# Shaping an antibody against a streptococcal DNA-binding protein

A histidine sat in a loop of our target, a DNA-binding protein from Streptococcus, and both chains of our starting antibody Fv reached toward it. Every structure and binding effect here came from computation rather than experiment.

The target: MNIKYISVENSIAEWADKKGILKRWDGLNQYTLSRWIKEMRENRTFSMYVINPTHKLVFINLEGFESFLRW

The starting antibody: VH: QVQLVQSGGEVKKPGASVKVSCKASGYNIALDQASWVRQAPGQGLEWMGWIFAFLGVTNYEQKFQGRVTMTTDTSTGTAYMELRSLTSDDTAVYYCARVRVNWGGLEGDNVMDVWGQGTTVTVSS VL: DIQLTQSPDSLAVSLGERATINCKSSQSLYLPDVGYNALAWYQQKPGQPPKLLIYWASTRRSGVPDRFSGSGSGTDFTLTISSLQAEDVAVYYCQQYYDEFYTFGGGTKVDIK

Predicted complex (target, then binder):
Amino acid sequence: MNIKYISVENSIAEWADKKGILKRWDGLNQYTLSRWIKEMRENRTFSMYVINPTHKLVFINLEGFESFLRW
Amino acid sequence: QVQLVQSGGEVKKPGASVKVSCKASGYNIALDQASWVRQAPGQGLEWMGWIFAFLGVTNYEQKFQGRVTMTTDTSTGTAYMELRSLTSDDTAVYYCARVRVNWGGLEGDNVMDVWGQGTTVTVSS
Amino acid sequence: DIQLTQSPDSLAVSLGERATINCKSSQSLYLPDVGYNALAWYQQKPGQPPKLLIYWASTRRSGVPDRFSGSGSGTDFTLTISSLQAEDVAVYYCQQYYDEFYTFGGGTKVDIK
Repeated sequence: MNIKYISVENSIAEWADKKGILKRWDGLNQYTLSRWIKEMRENRTFSMYVINPTHKLVFINLEGFESFLRW
Repeated sequence: QVQLVQSGGEVKKPGASVKVSCKASGYNIALDQASWVRQAPGQGLEWMGWIFAFLGVTNYEQKFQGRVTMTTDTSTGTAYMELRSLTSDDTAVYYCARVRVNWGGLEGDNVMDVWGQGTTVTVSS
Repeated sequence: DIQLTQSPDSLAVSLGERATINCKSSQSLYLPDVGYNALAWYQQKPGQPPKLLIYWASTRRSGVPDRFSGSGSGTDFTLTISSLQAEDVAVYYCQQYYDEFYTFGGGTKVDIK
């Protein structure tokens, strides 16, 4: 399965999988990203920016991730 | 009150296509996964694929890749599964099922918790 | 690709006796991030869609009778019906949801002896 980016048809801000995040944030490694995704899930302010269509497949809202990084 | 109601049974000839509908009530079909499972007469359950309409993501079992298209009409709350180039081996009951997607930090159960009644597709020469 | 092998293919059990169904996975179904095994059990009666009984290997869905229990971890899982009732005559399927590609076991038909 290849997921490149999220359609804007639903008027929802762009979402990306972990590979998409790592491509946009040079120098970020997968272990740090996994830890931050867990932190986002556990924080009410950011939990809405993490979606798992399946347990192994996670999508993160790009604006939400940027906000998390500045938090 | 959550319910999935599927379209009626169909008889098709080899080479044709079939499009089965699955109308959701009691929830927003776009916010959960719609999975499709079929069962040939006297056989077990065979997962075909799923669609998560909110993100426009589909995932098809390899066997069906290239022959199946799953879509969702969010305005009517209806999921569709189209299977092309039918053969007699595609004679089966086709089910749709809801799989709860994990939104946020809650550990979801991502299982097929609500099933449609099934749609019988018969492919005969 | 995760394969599930159920055994036996069929069994006949006297009313009130224990029925035991096994499901073996070609790889571990343990999800460290959730702390559970991604295995579900479904019951399918003739002419009906499947019905979810057990998820996370051992969690009974609300409304499912206490006589149904799931156990096991990693690659080996068991569904037990502690006291078989007439309404339990069905085919039972295990299903993995470990990754984005789901797989069902071949099914186990349970009949009354």

That histidine was target H55, with I51, N52, P53, T54 and K56 beside it and W15 and F59 forming a hydrophobic patch. Numbering runs sequentially along each chain, without an antibody scheme. Each mutant was compared with the parent sequence, meaning the best design up to that point.

## Mutant 1

We began with heavy G105→R + heavy N110→K. The glycine had shared a backbone hydrogen bond with target R41, while the asparagine had hydrogen-bonded to and rested against target H55. The pair was predicted to be affinity-neutral, so the parent stayed. Arginine only grazed R41, but lysine bonded to the target N52 backbone and lay against T54 and H55. Gains and losses may have cancelled.

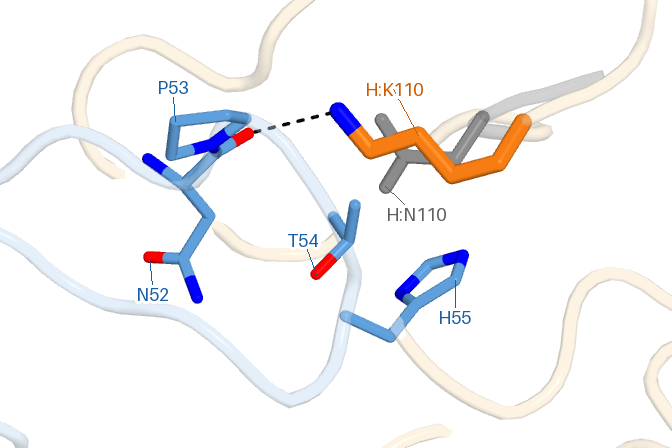
Heavy N110→K beside target N52 to H55, with the old side chain gray, the new one orange and target residues blue. Only one of the repeated predictions is pictured each time, with dashes for its possible hydrogen bonds; the text follows the consensus of the predictions, so the two can differ.

## Mutant 2

Next came heavy F52→R + light Y98→E. The phenylalanine had covered target I51 and P53, and the tyrosine had touched and hydrogen-bonded to target K56. The predicted grip loosened greatly. No reliable binding arrangement emerged. Putting a charge against nonpolar residues was a plausible cause, though either replacement could have been responsible.

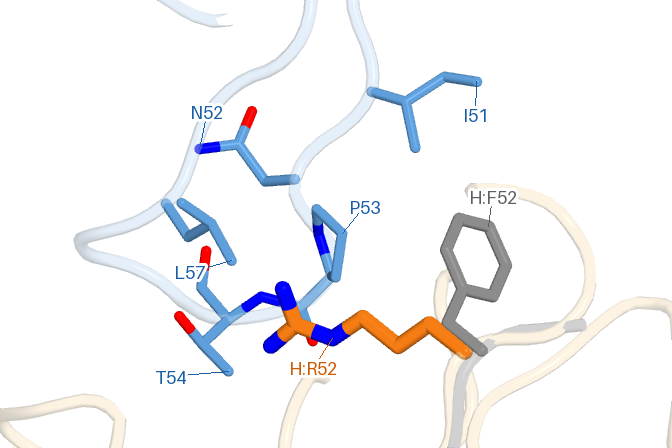
Heavy F52→R, laid onto the parent's pose, near target I51, P53 and L57.

## Mutant 3

Heavy F52→W enlarged that same ring over target I51 and P53. Judged against the parent sequence, predicted binding was about the same, and phenylalanine stayed. Tryptophan kept those contacts and reached target F59, while heavy G104 lost its backbone bond to target S47. Either aromatic apparently suited this greasy surface.

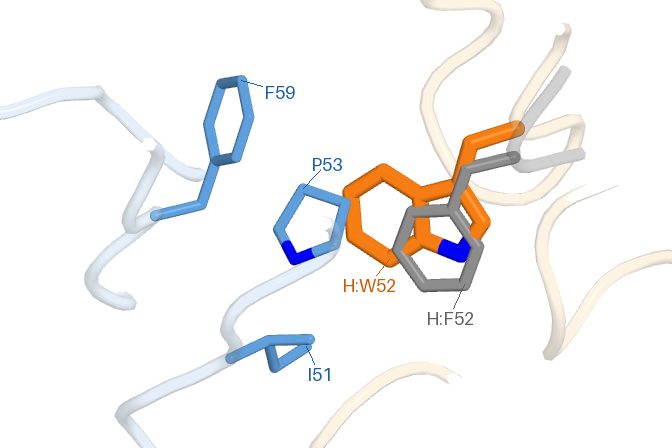
Heavy F52→W with target I51, P53 and F59.

## Mutant 4

Heavy W50→S + light Y98→E removed a ring lying on target T54 and L57, along with the tyrosine at target K56. Once they were introduced, the modelled interaction weakened. The antibody could not be placed with confidence. Glutamate near lysine sounds attractive, but it may have been poor compensation for lost aromatic surface; it was never tested alone.

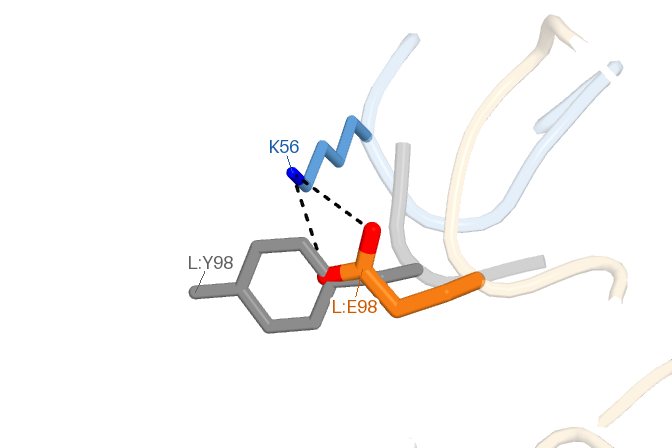
Light Y98→E beside target K56.

## Mutant 5

Light E100→Y replaced a glutamate that only brushed target M1, T54 and K56. The bottom line was essentially unchanged predicted binding, so glutamate remained. Tyrosine merely skimmed T54, suggesting that its bulk found little to settle against.

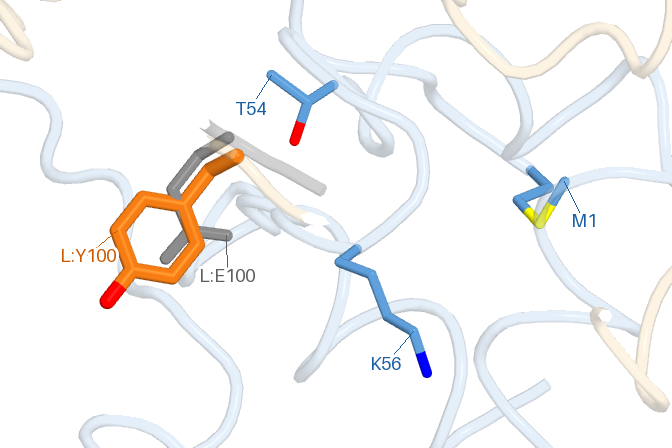
Light E100→Y near target M1, T54 and K56.

## Mutant 6

Light E100→Q swapped the same loosely engaged glutamate for its amide. This antibody was predicted to bind better and became the parent sequence. Glutamine settled against target T54; heavy N102 and heavy L106 closed on target N52, with L106 also meeting target R41. Heavy G104's bond to target S47 and light Y97's contact with target H55 disappeared. Since tyrosine had also removed the charge, glutamine's fit probably mattered.

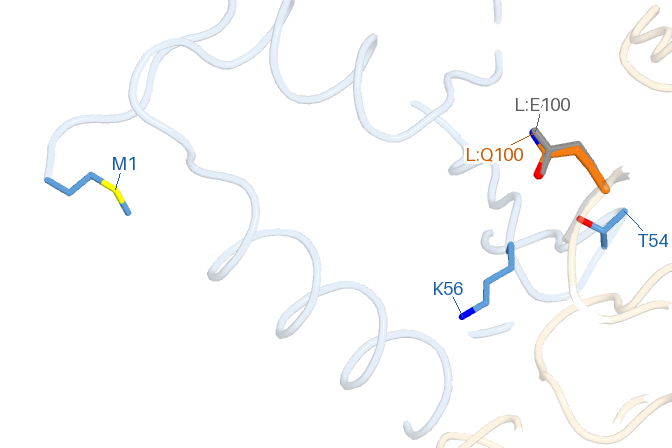
Light E100→Q near target M1, T54 and K56.

## Mutant 7

Heavy E107→V changed a CDR-H3 residue with no lasting hold on the target. The prediction marked it as affinity-reducing. Valine made no steady contact either, but heavy L106 left target R41 and N52, and heavy G108 lost a backbone bond to target H55. The branched side chain may have reshaped the loop.

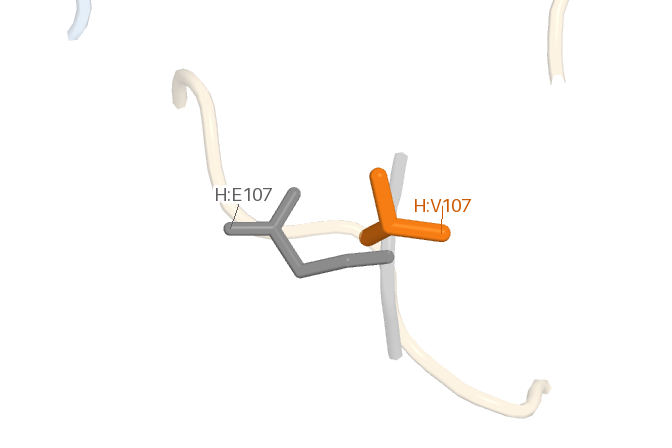
Heavy E107→V, with no target residue close enough to draw.

## Mutant 8

In heavy F54→V + light Q100→T, we gave up a ring against target W15 and I51 and the glutamine against target T54. The computed grip loosened. Valine hardly reached the hydrophobic patch, threonine met target L57 instead, and heavy L106 left target N52. Both side chains were perhaps too short for their former jobs.

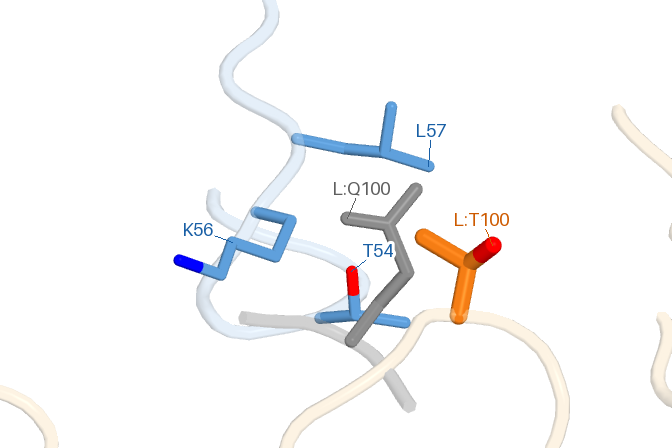
Light Q100→T with target T54, K56 and L57.

## Mutant 9

Heavy L106→H + light Y97→H altered the leucine against target R41 and N52 and a tyrosine by then without steady contact. Relative to the parent, predicted binding diminished. Neither histidine engaged, and the pose shifted. Light D33 gained a hydrogen bond to target H55, but heavy G108 and N110 lost theirs. The leucine may have helped seat the loop.

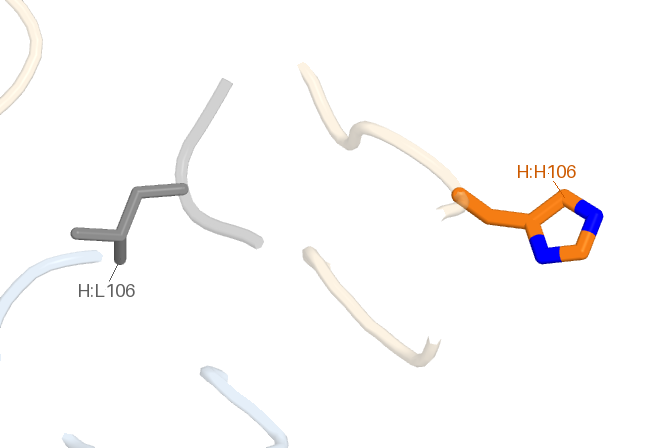
Heavy L106→H, with the parent laid onto the new pose and no target residue within drawing range.

## Mutant 10

Heavy N102→S shortened a residue that held target N52 through both packing and a backbone hydrogen bond. With serine in place, the predicted interaction weakened. The backbone bond survived, but the packing vanished, as did heavy L106's contacts with target R41 and N52. Asparagine's side chain seemed to support the surrounding loop.

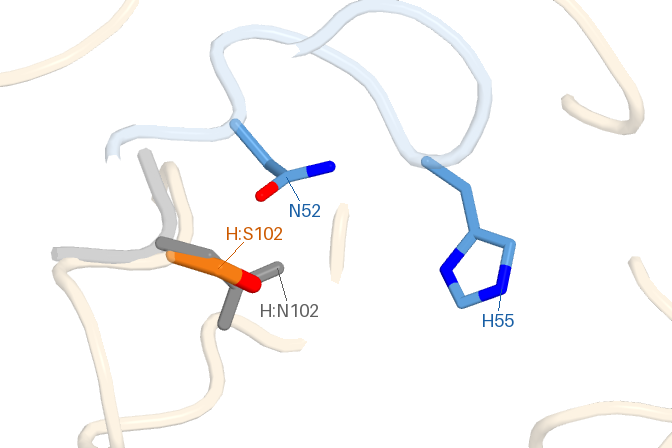
Heavy N102→S near target N52 and H55.

## Mutant 11

Heavy G104→S + heavy N110→Q changed a glycine bonded to the target V50 backbone and the asparagine on target H55. The upshot was poorer predicted binding. Glutamine bonded to target N52 and H55 and lay against T54, but serine lost the V50 bond, and heavy N102 and L106 stopped packing against N52. That close backbone approach may have required glycine.

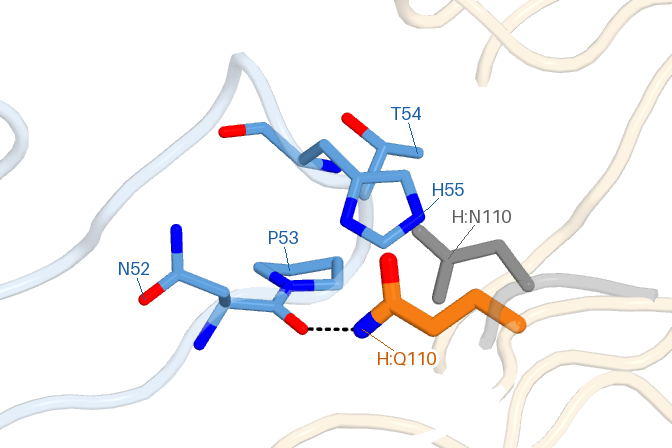
Heavy N110→Q near target N52 to H55, with the parent laid onto the new pose.

## Mutant 12

Heavy F54→R + heavy V101→L replaced the ring on target W15 and I51 and the valine on target P53. This antibody was expected to bind far worse. It found no dependable pose, leaving no contacts to interpret. Charge on the hydrophobic patch or crowding at the proline could have been responsible.

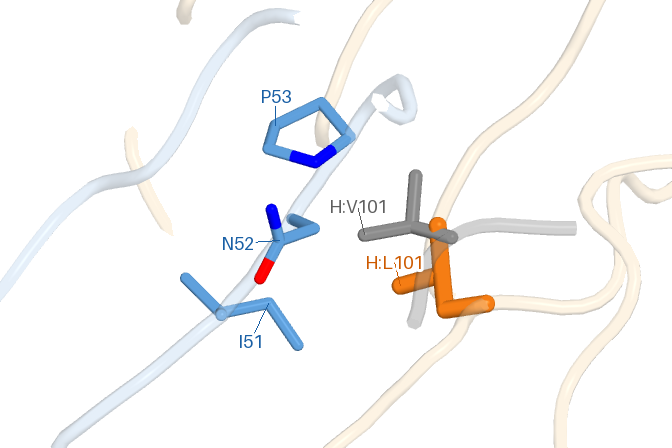
Heavy V101→L near target I51, N52 and P53.

## Mutant 13

Light L31→F enlarged a leucine resting on target H55. The computed effect was affinity-reducing. Phenylalanine touched both H55 and target K56, yet heavy N102 and L106 slipped off target N52, and heavy G108 lost its bond to H55. The extra bulk may have displaced CDR-H3.

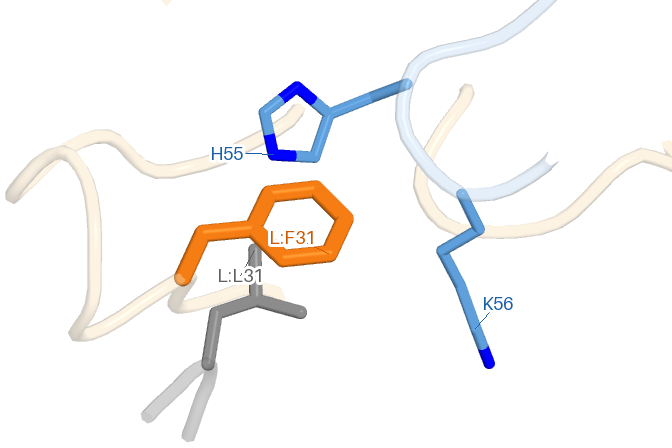
Light L31→F with target H55 and K56.

## Mutant 14

Heavy Q33→L + heavy D109→P replaced a glutamine bonded to the target P53 backbone and an aspartate with no steady contact. The predicted grip tightened, and both entered the parent sequence. Leucine lay against P53, while the new proline stayed off the target. Heavy N110 traded its hold on the target H55 side chain for a bond to the P53 backbone and contact with T54; heavy G108 also released H55. Nonpolar packing, a stiffer loop or both may have helped.

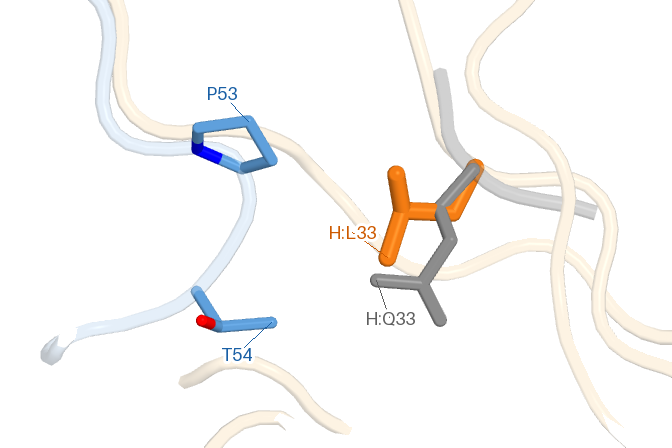
Heavy Q33→L with target P53 and T54.

## Mutant 15

Heavy L106→F changed the leucine that now spanned target R41, N52 and H55. Against the new parent, it gave diminished predicted binding. Phenylalanine made no lasting contact, and light V34 left H55, although heavy N110 and light W56 engaged it. As with histidine earlier, a flat ring apparently fitted less well than leucine.

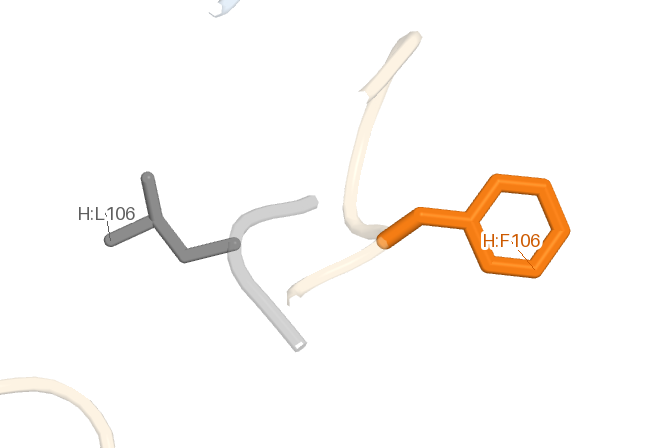
Heavy L106→F, with the parent laid onto the new pose and no target residue near enough to show.

## Mutant 16

Heavy L33→D + heavy F54→M altered the leucine on target P53 and the ring on target W15 and I51. Once both were in, the computed interaction weakened. Aspartate still met P53, and methionine kept W15 but lost I51. New heavy-chain backbone bonds to target R41 apparently could not offset a charge beside proline, thinner hydrophobic cover, or both.

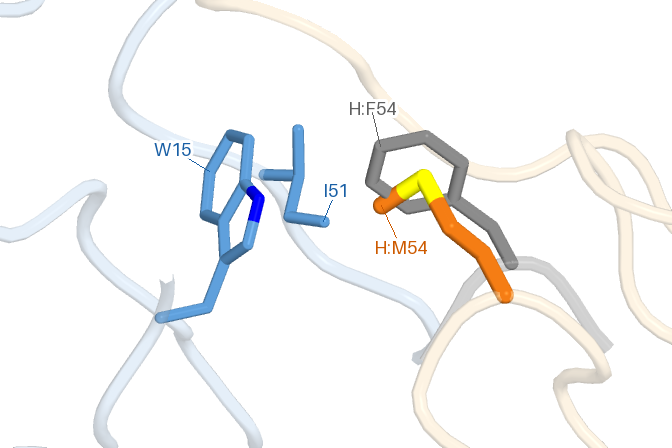
Heavy F54→M with target W15 and I51.

## Mutant 17

Heavy L55→A trimmed a leucine bridging target W15 and F59. The result was much poorer predicted binding. Alanine retained F59 but no longer reached W15. With no other contact changing, that hydrophobic bridge looked important.

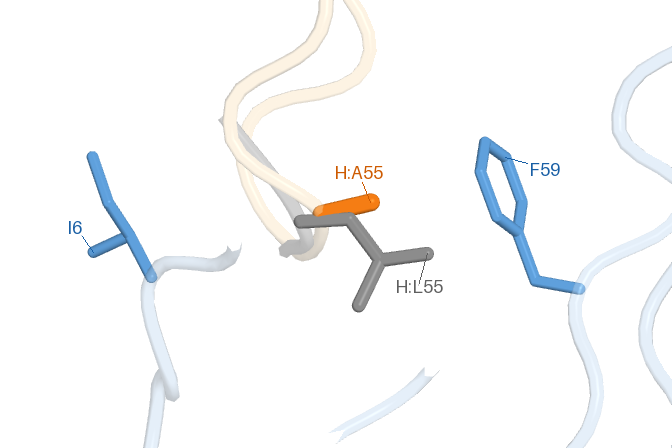
Heavy L55→A near target I6 and F59, with the parent laid onto the new pose.

## Mutant 18

Heavy R100→F + light D99→G changed an arginine grazing target P53 and an aspartate grazing target T54 and K56. Here the antibody was predicted to bind far worse. Phenylalanine remained marginal, glycine made no steady contact, and light Q100 left T54. These modest changes did not explain so large a drop; the original residues may have supported their loops.

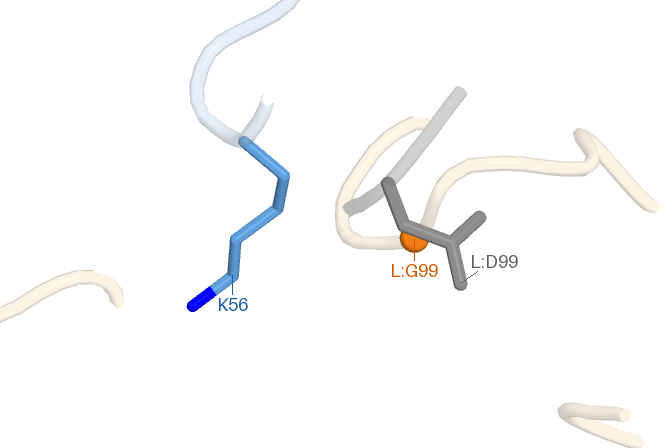
Light D99→G near target K56.

## What the target favored

The best design carried light E100→Q + heavy Q33→L + heavy D109→P. It was predicted to bind far better than the start, with moderate confidence in its interface.

Its sequence: VH: QVQLVQSGGEVKKPGASVKVSCKASGYNIALDLASWVRQAPGQGLEWMGWIFAFLGVTNYEQKFQGRVTMTTDTSTGTAYMELRSLTSDDTAVYYCARVRVNWGGLEGPNVMDVWGQGTTVTVSS VL: DIQLTQSPDSLAVSLGERATINCKSSQSLYLPDVGYNALAWYQQKPGQPPKLLIYWASTRRSGVPDRFSGSGSGTDFTLTISSLQAEDVAVYYCQQYYDQFYTFGGGTKVDIK

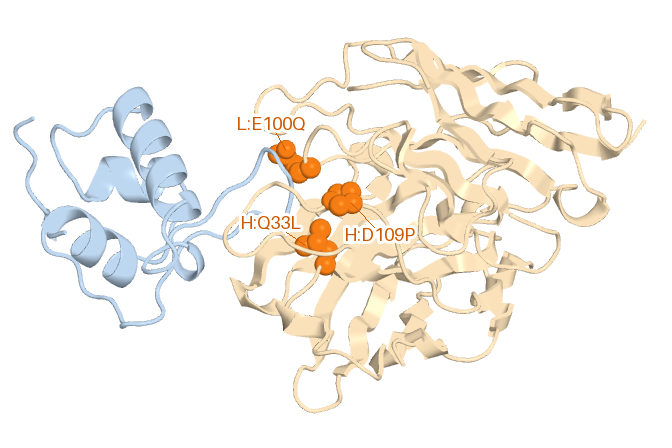
The final complex, with the target pale blue, the antibody pale orange and side chains differing from the start as orange spheres.

The predictions favored substantial hydrophobic cover over target W15, I51 and F59: an aromatic at heavy 52, phenylalanine at heavy 54 and, most clearly, leucine at heavy 55. Around target P53 and T54, they favored glutamine at light 100 and heavy L33 paired with P109, alongside the retained heavy W50 and V101.

Along target V50 to K56, the preferred CDR-H3 offered backbone hydrogen bonds from heavy N102 and G104, with leucine at heavy 106. Light L31 rested on target H55, and light Y98 on target K56.

The models argued against shrinking or charging the hydrophobic contacts, and against rings at heavy 106 or light 31. They also counselled care with heavy E107, heavy R100 and light D99, since mutants changing these lost predicted affinity despite their scant contact with the target.